Single-residue changes in a minibinder designed against TsaB

The target was TsaB from Lewinellaceae, the dimerization subunit of the tRNA threonylcarbamoyltransferase complex: MIRLLLETATDVCSVAVAKDDLILAEYTAAEVHQHSSHLTLFIQQVMEEAQLSMADLDEVVLSDGPGSYTSLRVGAATAKGLCVALPELKLRVVPTLQALAFACAHNGPVLATIKSRKGEVFGQLFGARQQVQGSVNGTASDATNQSHLLLEPQNIRMTEDGWLEAITAAGDARVTVVGSGAERLRDATEGSNVFNFASPSQCAAQLLLAPALSPDTSRLEDMASYEPFYLNPPFVTKSKKKLLG

The starting design was a 66-residue minibinder: EDDEELFGELDPEDREVPESVLDLLDRFGVSKYDRDKVFDVAYDPLADDDDDDDRRRRRRRRRRRR

Predicted starting complex, target first:
């Protein structure tokens, strides 16, 4: 299974290509303002480094959001264009905050974050990890890969009320913060030691691989109807009048 | 328009996503597909309408009349 991995939810433009569970090549740039030109350049570069043709791809894996409306649209448009041109190519999506939490090595609750407006982050709280038991050969080589959702993605203000409310579901458990929003939370809680902070500190395309290997943490999408998870779009066409119930 | 508040200002040339995808496909010799359909799916007309582009296009047309 050859997968092209695209991450554009933030000002990080990141592309990787993988065979099964192995990253073959990756390119990442931070603080990107021109995602479309960087994205296709990095696609070219990972495919050339891996010595692959476009017909070798089985899936394109896209970071789903939340994130920048414009940047997410660039990623989705690029992936859709590839799927039109390559009829065997499937579109798979991974929630952006889930990929960050999935990559955290800590076992306690994780608050995955990315920067949003000034004084805010997008955040999502995940519960303590349950480790999948591996081989009986005396070494646990299993990847910790299951986090359960404690709170849906939301905007979190960098005020005491804001971040305290966001971690309420963790109770007294100490929360580890990951992602590009961690810097804002560190600044907002300076001197109080409320949070642990850990890697990863930003989005990257290679972080999409592990979630993409499981139907519990990724999904195939119909290219014609797919839209990223925007900050404001209701995913609610079947029950629109009960959006707030 | 509010992209700078989230992640910094997005360059207007990112609107050229369709051409970037077509150039990538050409580089890899992918040729048996509908190029107009690639352009259409990579181009979002709803974003253009919601961004006052219709007003901008009307203003440009009025300036180009004499």

The site was largely helical. The binder's first helix lay against target Ser36, Thr40, Ile43, Gln44, Met47 and Met54 and reached Val74, Ala77, Thr78, Gly81 and Ala85. Its second helix met target Arg73, Lys80, Gly81, Val84 and Ala85. All structures and outcomes here came from prediction, not from measurements of binding. Each change was made to the best design so far, termed the working design.

(1) With p.Glu13Ala, predicted binding was essentially unchanged, and the change was dropped. Binder Glu13, in the first helix, had only grazed target Gln34 and Ser36, and alanine made no steady contact. The binder shifted and its Glu16 gained a hydrogen bond to Ser36, without net benefit.

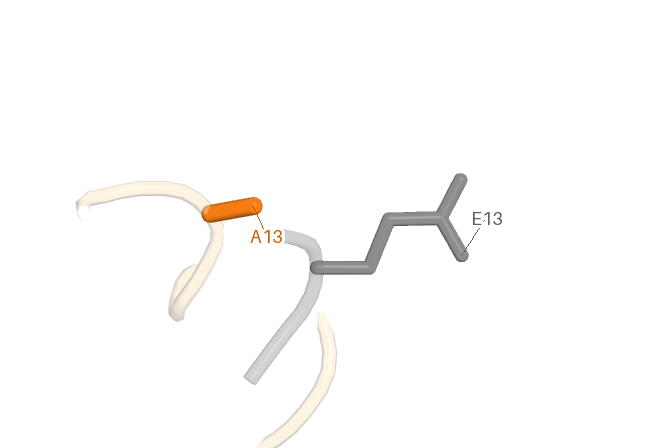
The p.Glu13Ala change, superposed, with the old side chain gray and the new one orange; target residues, blue in the close-ups, are too distant to appear. Only one of the repeated predictions is pictured each time, with dashes for its possible hydrogen bonds; the description keeps to bonds found in a majority of the models.

(2) The p.Ser20Gly change was predicted to improve binding and was carried forward. Ser20, in the first helix, had rested against target Thr40, which glycine scarcely reached. The binder repositioned, and its Glu16 formed hydrogen bonds with target Ser36 and Ser37. Although glycine usually destabilizes helices, removing the side chain may have let this one settle more favorably.

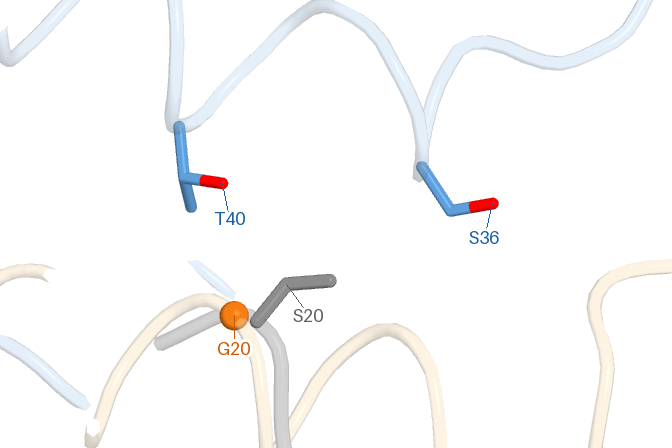
The p.Ser20Gly change with target Ser36 and Thr40.

(3) The p.Val17Thr design scored far below the working design. Val17, in the first helix, had fitted against target Ser36, Val74 and Ala77; with threonine, the binder could not be placed reliably. Threonine has nearly the shape of valine, so the likely cost was a hydroxyl in a mostly nonpolar patch.

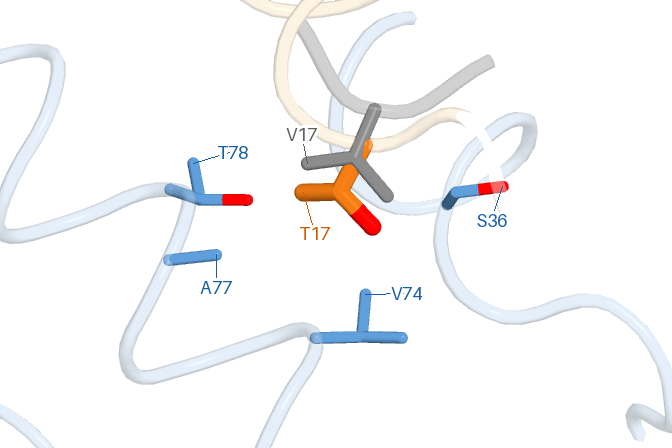
The p.Val17Thr change with target Ser36, Val74, Ala77 and Thr78.

(4) Predicted affinity was lower with p.Glu16Arg. The first-helix glutamate had hydrogen-bonded to target Ser36 and Ser37, whereas arginine found no lasting partner. The binder moved, and its Val38 and Pro45 lost packing against target Gly81, Ala85 and Ala77. A carboxylate, which accepts hydrogen bonds, probably suited the serines better than a long, positively charged donor.

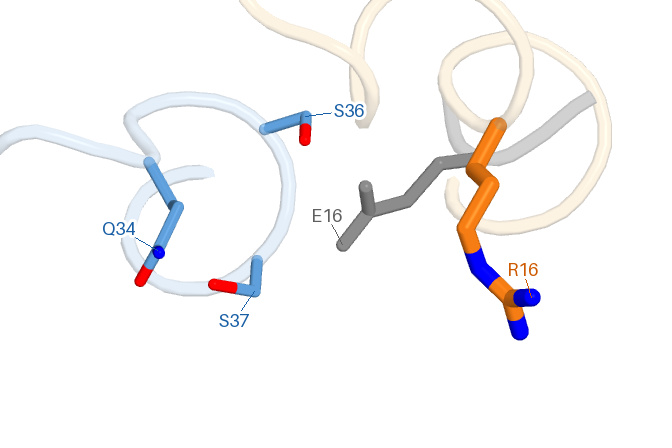
The p.Glu16Arg change with target Gln34, Ser36 and Ser37.

(5) The p.Ala42Met design came out far behind in the prediction. Ala42, in the second helix, had sat against target Ala77, and methionine also reached Gly81. However, the binder was displaced: its Phe7 left target Ser68 and Lys115, and its Glu16 lost the hydrogen bond to Ser36. The larger side chain may have wedged apart closely fitted helices.

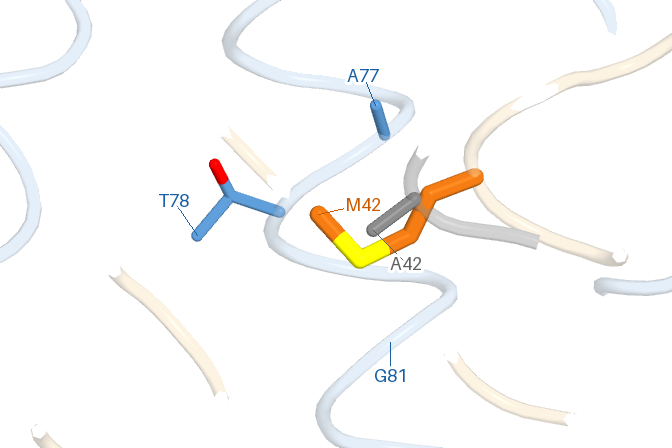
The p.Ala42Met change with target Ala77, Thr78 and Gly81.

(6) By the model, p.Tyr33Asp made the design much less likely to bind. Tyr33, in the loop between the two binder helices, had covered target Ala85, and the aspartate variant gave no dependable arrangement of the complex. Replacing an aromatic ring with a short, charged group plausibly removed useful nonpolar packing.

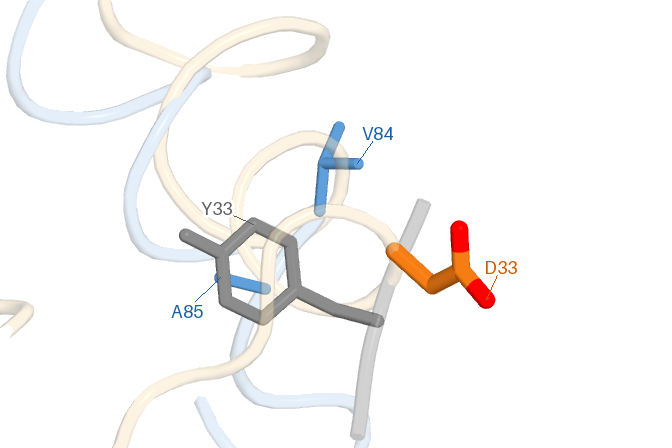
The p.Tyr33Asp change, superposed, with target Val84 and Ala85.

(7) The p.Lys32Leu change was predicted to impair binding. Lys32, in the same loop, had only brushed target Ala85, while leucine packed against it. As the binder shifted, its Tyr33 lost Ala85 and its Val38 lost target Val84. The new hydrophobic contact thus appeared to come at the expense of existing ones.

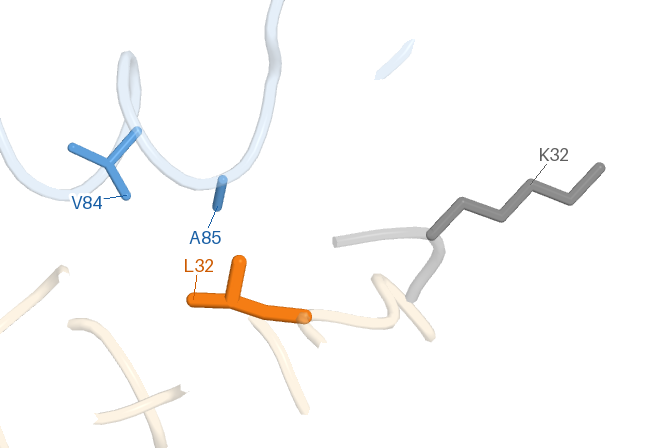
The p.Lys32Leu change, superposed, with target Val84 and Ala85.

(8) Predicted affinity fell sharply with p.Val21Met. Val21, in the first helix, had nestled against target Thr78 and Gly81. Methionine retained both and added Leu82, but the binder moved, separating its Glu16 from target Ser36 and its Phe7 from Lys115. The space over Gly81 was probably too shallow for the longer side chain.

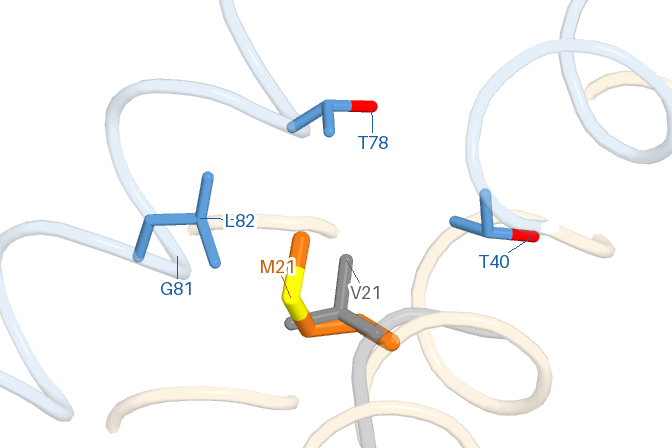
The p.Val21Met change with target Thr40, Thr78, Gly81 and Leu82.

(9) The p.Leu10Asn design scored level with the working design and was not adopted. Leu10, in the binder's N-terminal loop, had by then only fleeting contact with target Gln34 and Thr70. Asn10 and binder Gly8 formed backbone hydrogen bonds with target His33, while binder Leu46 lost target Tyr230. The added polar contacts brought no overall gain.

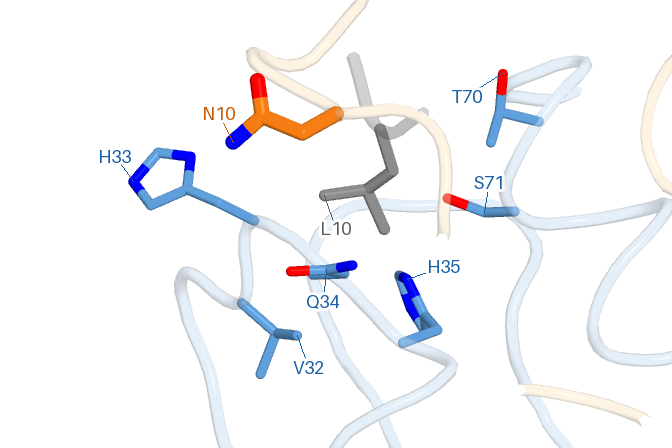
The p.Leu10Asn change with target His33, Gln34, His35 and Thr70.

(10) The p.Glu9Arg change left predicted affinity about the same and was set aside. Glu9, in the same loop, had lain at the margin of target His33 and Phe235, and arginine engaged nothing consistently. The binder shifted and its Phe7 lost target Lys115, but charge at this peripheral position seemed to matter little.

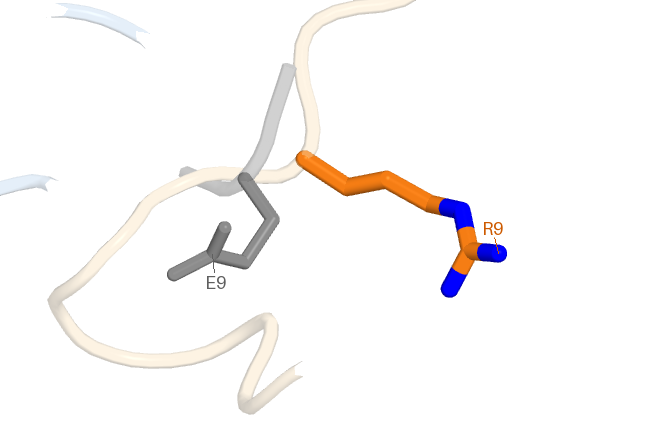
The p.Glu9Arg change, superposed, with no target residue near enough to be drawn.

(11) With p.Pro45Trp, the prediction was effectively a tie, and proline was retained. Pro45, in the second helix, had touched target Ala77 and made a backbone hydrogen bond to Lys80. Tryptophan spread across Arg73, Ala76, Ala77, Lys80, Glu227 and Pro228, with hydrogen bonds to Arg73 and Glu227. Binder Leu46 meanwhile traded target Glu227 and Tyr230 for Ala77. The position accommodated bulk, but a broader footprint gave no predicted advantage.

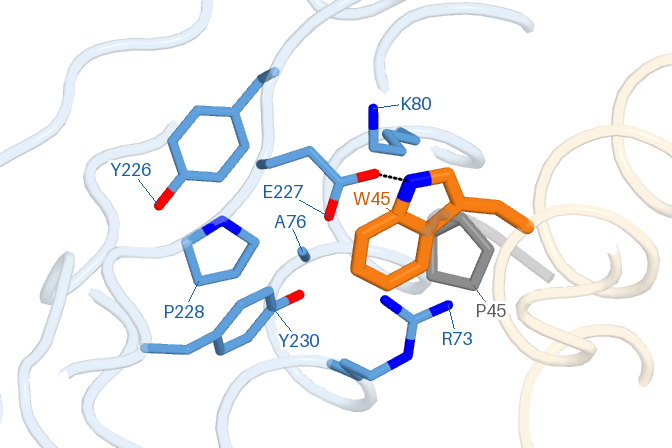
The p.Pro45Trp change with target Arg73, Ala76, Lys80, Glu227 and Pro228.

(12) The p.Glu5Met design was about as likely to bind as the working design, by the model, and was not kept. Glu5, in the N-terminal loop, had lain against target Arg117 and Lys118 and hydrogen-bonded to the Lys118 backbone. Methionine merely skimmed Ser68. The glutamate's contacts appeared dispensable, perhaps because they were exposed to solvent.

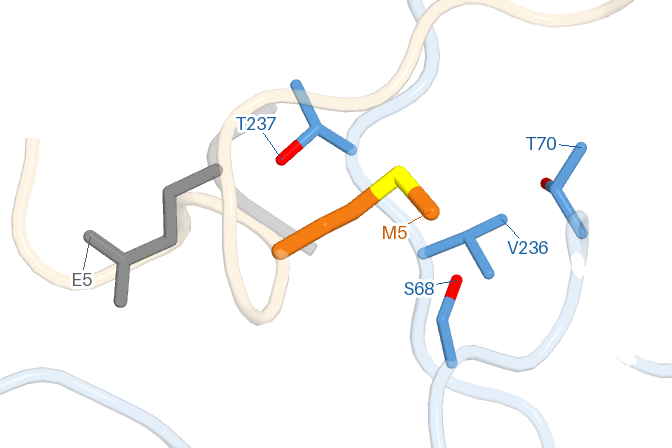
The p.Glu5Met change, superposed, with target Ser68, Thr70, Val236 and Thr237.

(13) The p.Val21Ala change was predicted to impair binding severely. Without the valine's packing on target Thr78 and Gly81, no trustworthy placement of the binder emerged. Together with the methionine result, this suggested a narrow size requirement: alanine probably underfilled the space that methionine overfilled.

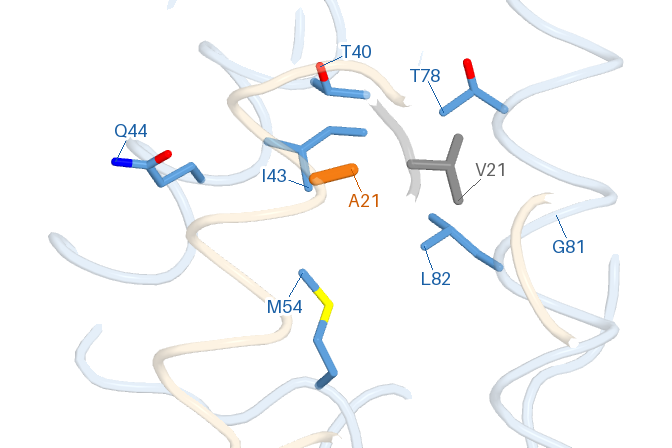
The p.Val21Ala change, superposed, with target Thr78, Gly81 and Leu82.

(14) The p.Pro45Thr design came out ahead in the prediction and became the working design. Threonine kept the proline's contact with target Ala77 and packed against Ala76 and Lys80, though the backbone hydrogen bond to Lys80 disappeared. The binder shifted: its Leu46 moved from target Glu227 and Tyr230 to Val74, its Gly8 hydrogen-bonded to Thr70, and its Glu16 released Ser37. Tryptophan had also removed the proline without benefit, so a compact replacement may have been what mattered.

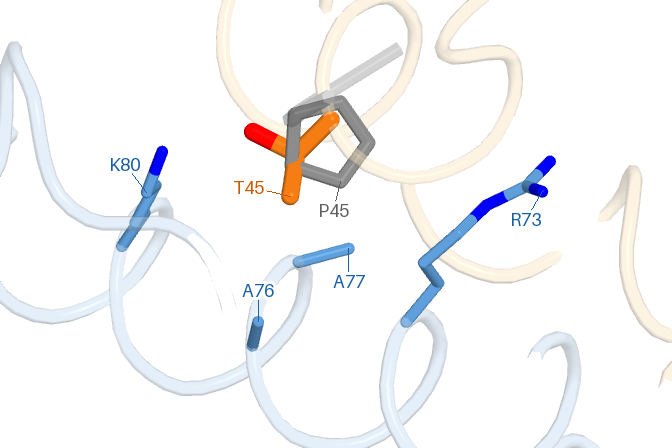
The p.Pro45Thr change with target Arg73, Ala76, Ala77 and Lys80.

(15) Predicted binding held steady with p.Val41Ile, so valine stayed. Both residues packed from the second helix against target Lys80 and Val84, although binder Gly8 lost its hydrogen bond to target Thr70. This position evidently had room for an extra carbon but gained nothing from it.

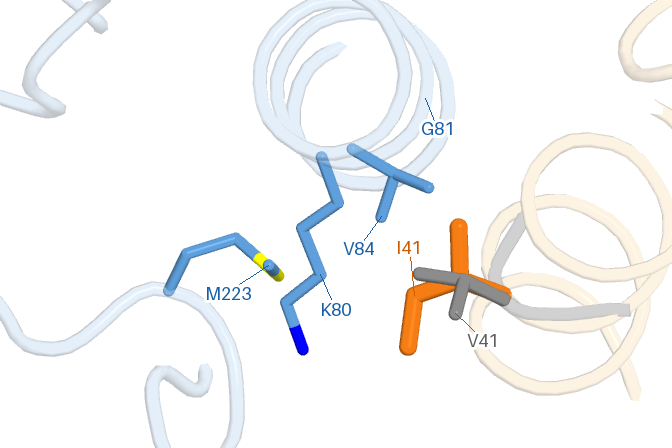
The p.Val41Ile change with target Lys80, Gly81, Val84 and Met223.

The best design overall carried p.Ser20Gly + p.Pro45Thr, had a confidently modelled interface and scored above the starting design: EDDEELFGELDPEDREVPEGVLDLLDRFGVSKYDRDKVFDVAYDTLADDDDDDDRRRRRRRRRRRR

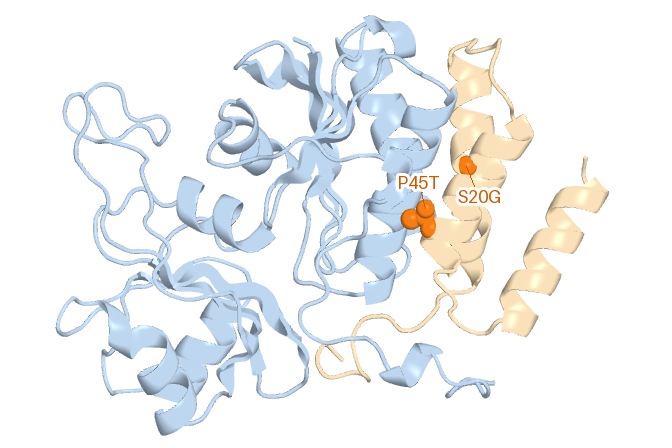
The final complex, with the target pale blue, the binder pale orange and the side chains that differ from the start as orange spheres.

The predictions favored closely fitted nonpolar side chains over the target's helical surface from Val74 to Ala85. Among the residues tried, this meant valine at binder positions 17 and 21, alanine at 42, tyrosine at 33, and valine or isoleucine at 41. Glycine at 20 and threonine at 45 were preferred, as was glutamate over arginine at 16, although Glu16 was not among the final design's main contacts.

Binder Leu24, Phe28 and Val30 covered the patch around target Met54, Leu25 and Val38 met Ala85, and Arg27 formed a salt bridge with Glu48, but none of these was varied. Positions 5, 9, 10 and 13 tolerated the changes tried. The predictions disfavored polarity at 17, a short acidic residue at 33, leucine at 32, extra bulk at 21 or 42, and a smaller side chain at 21. In these models, fit counted for more than additional contacts.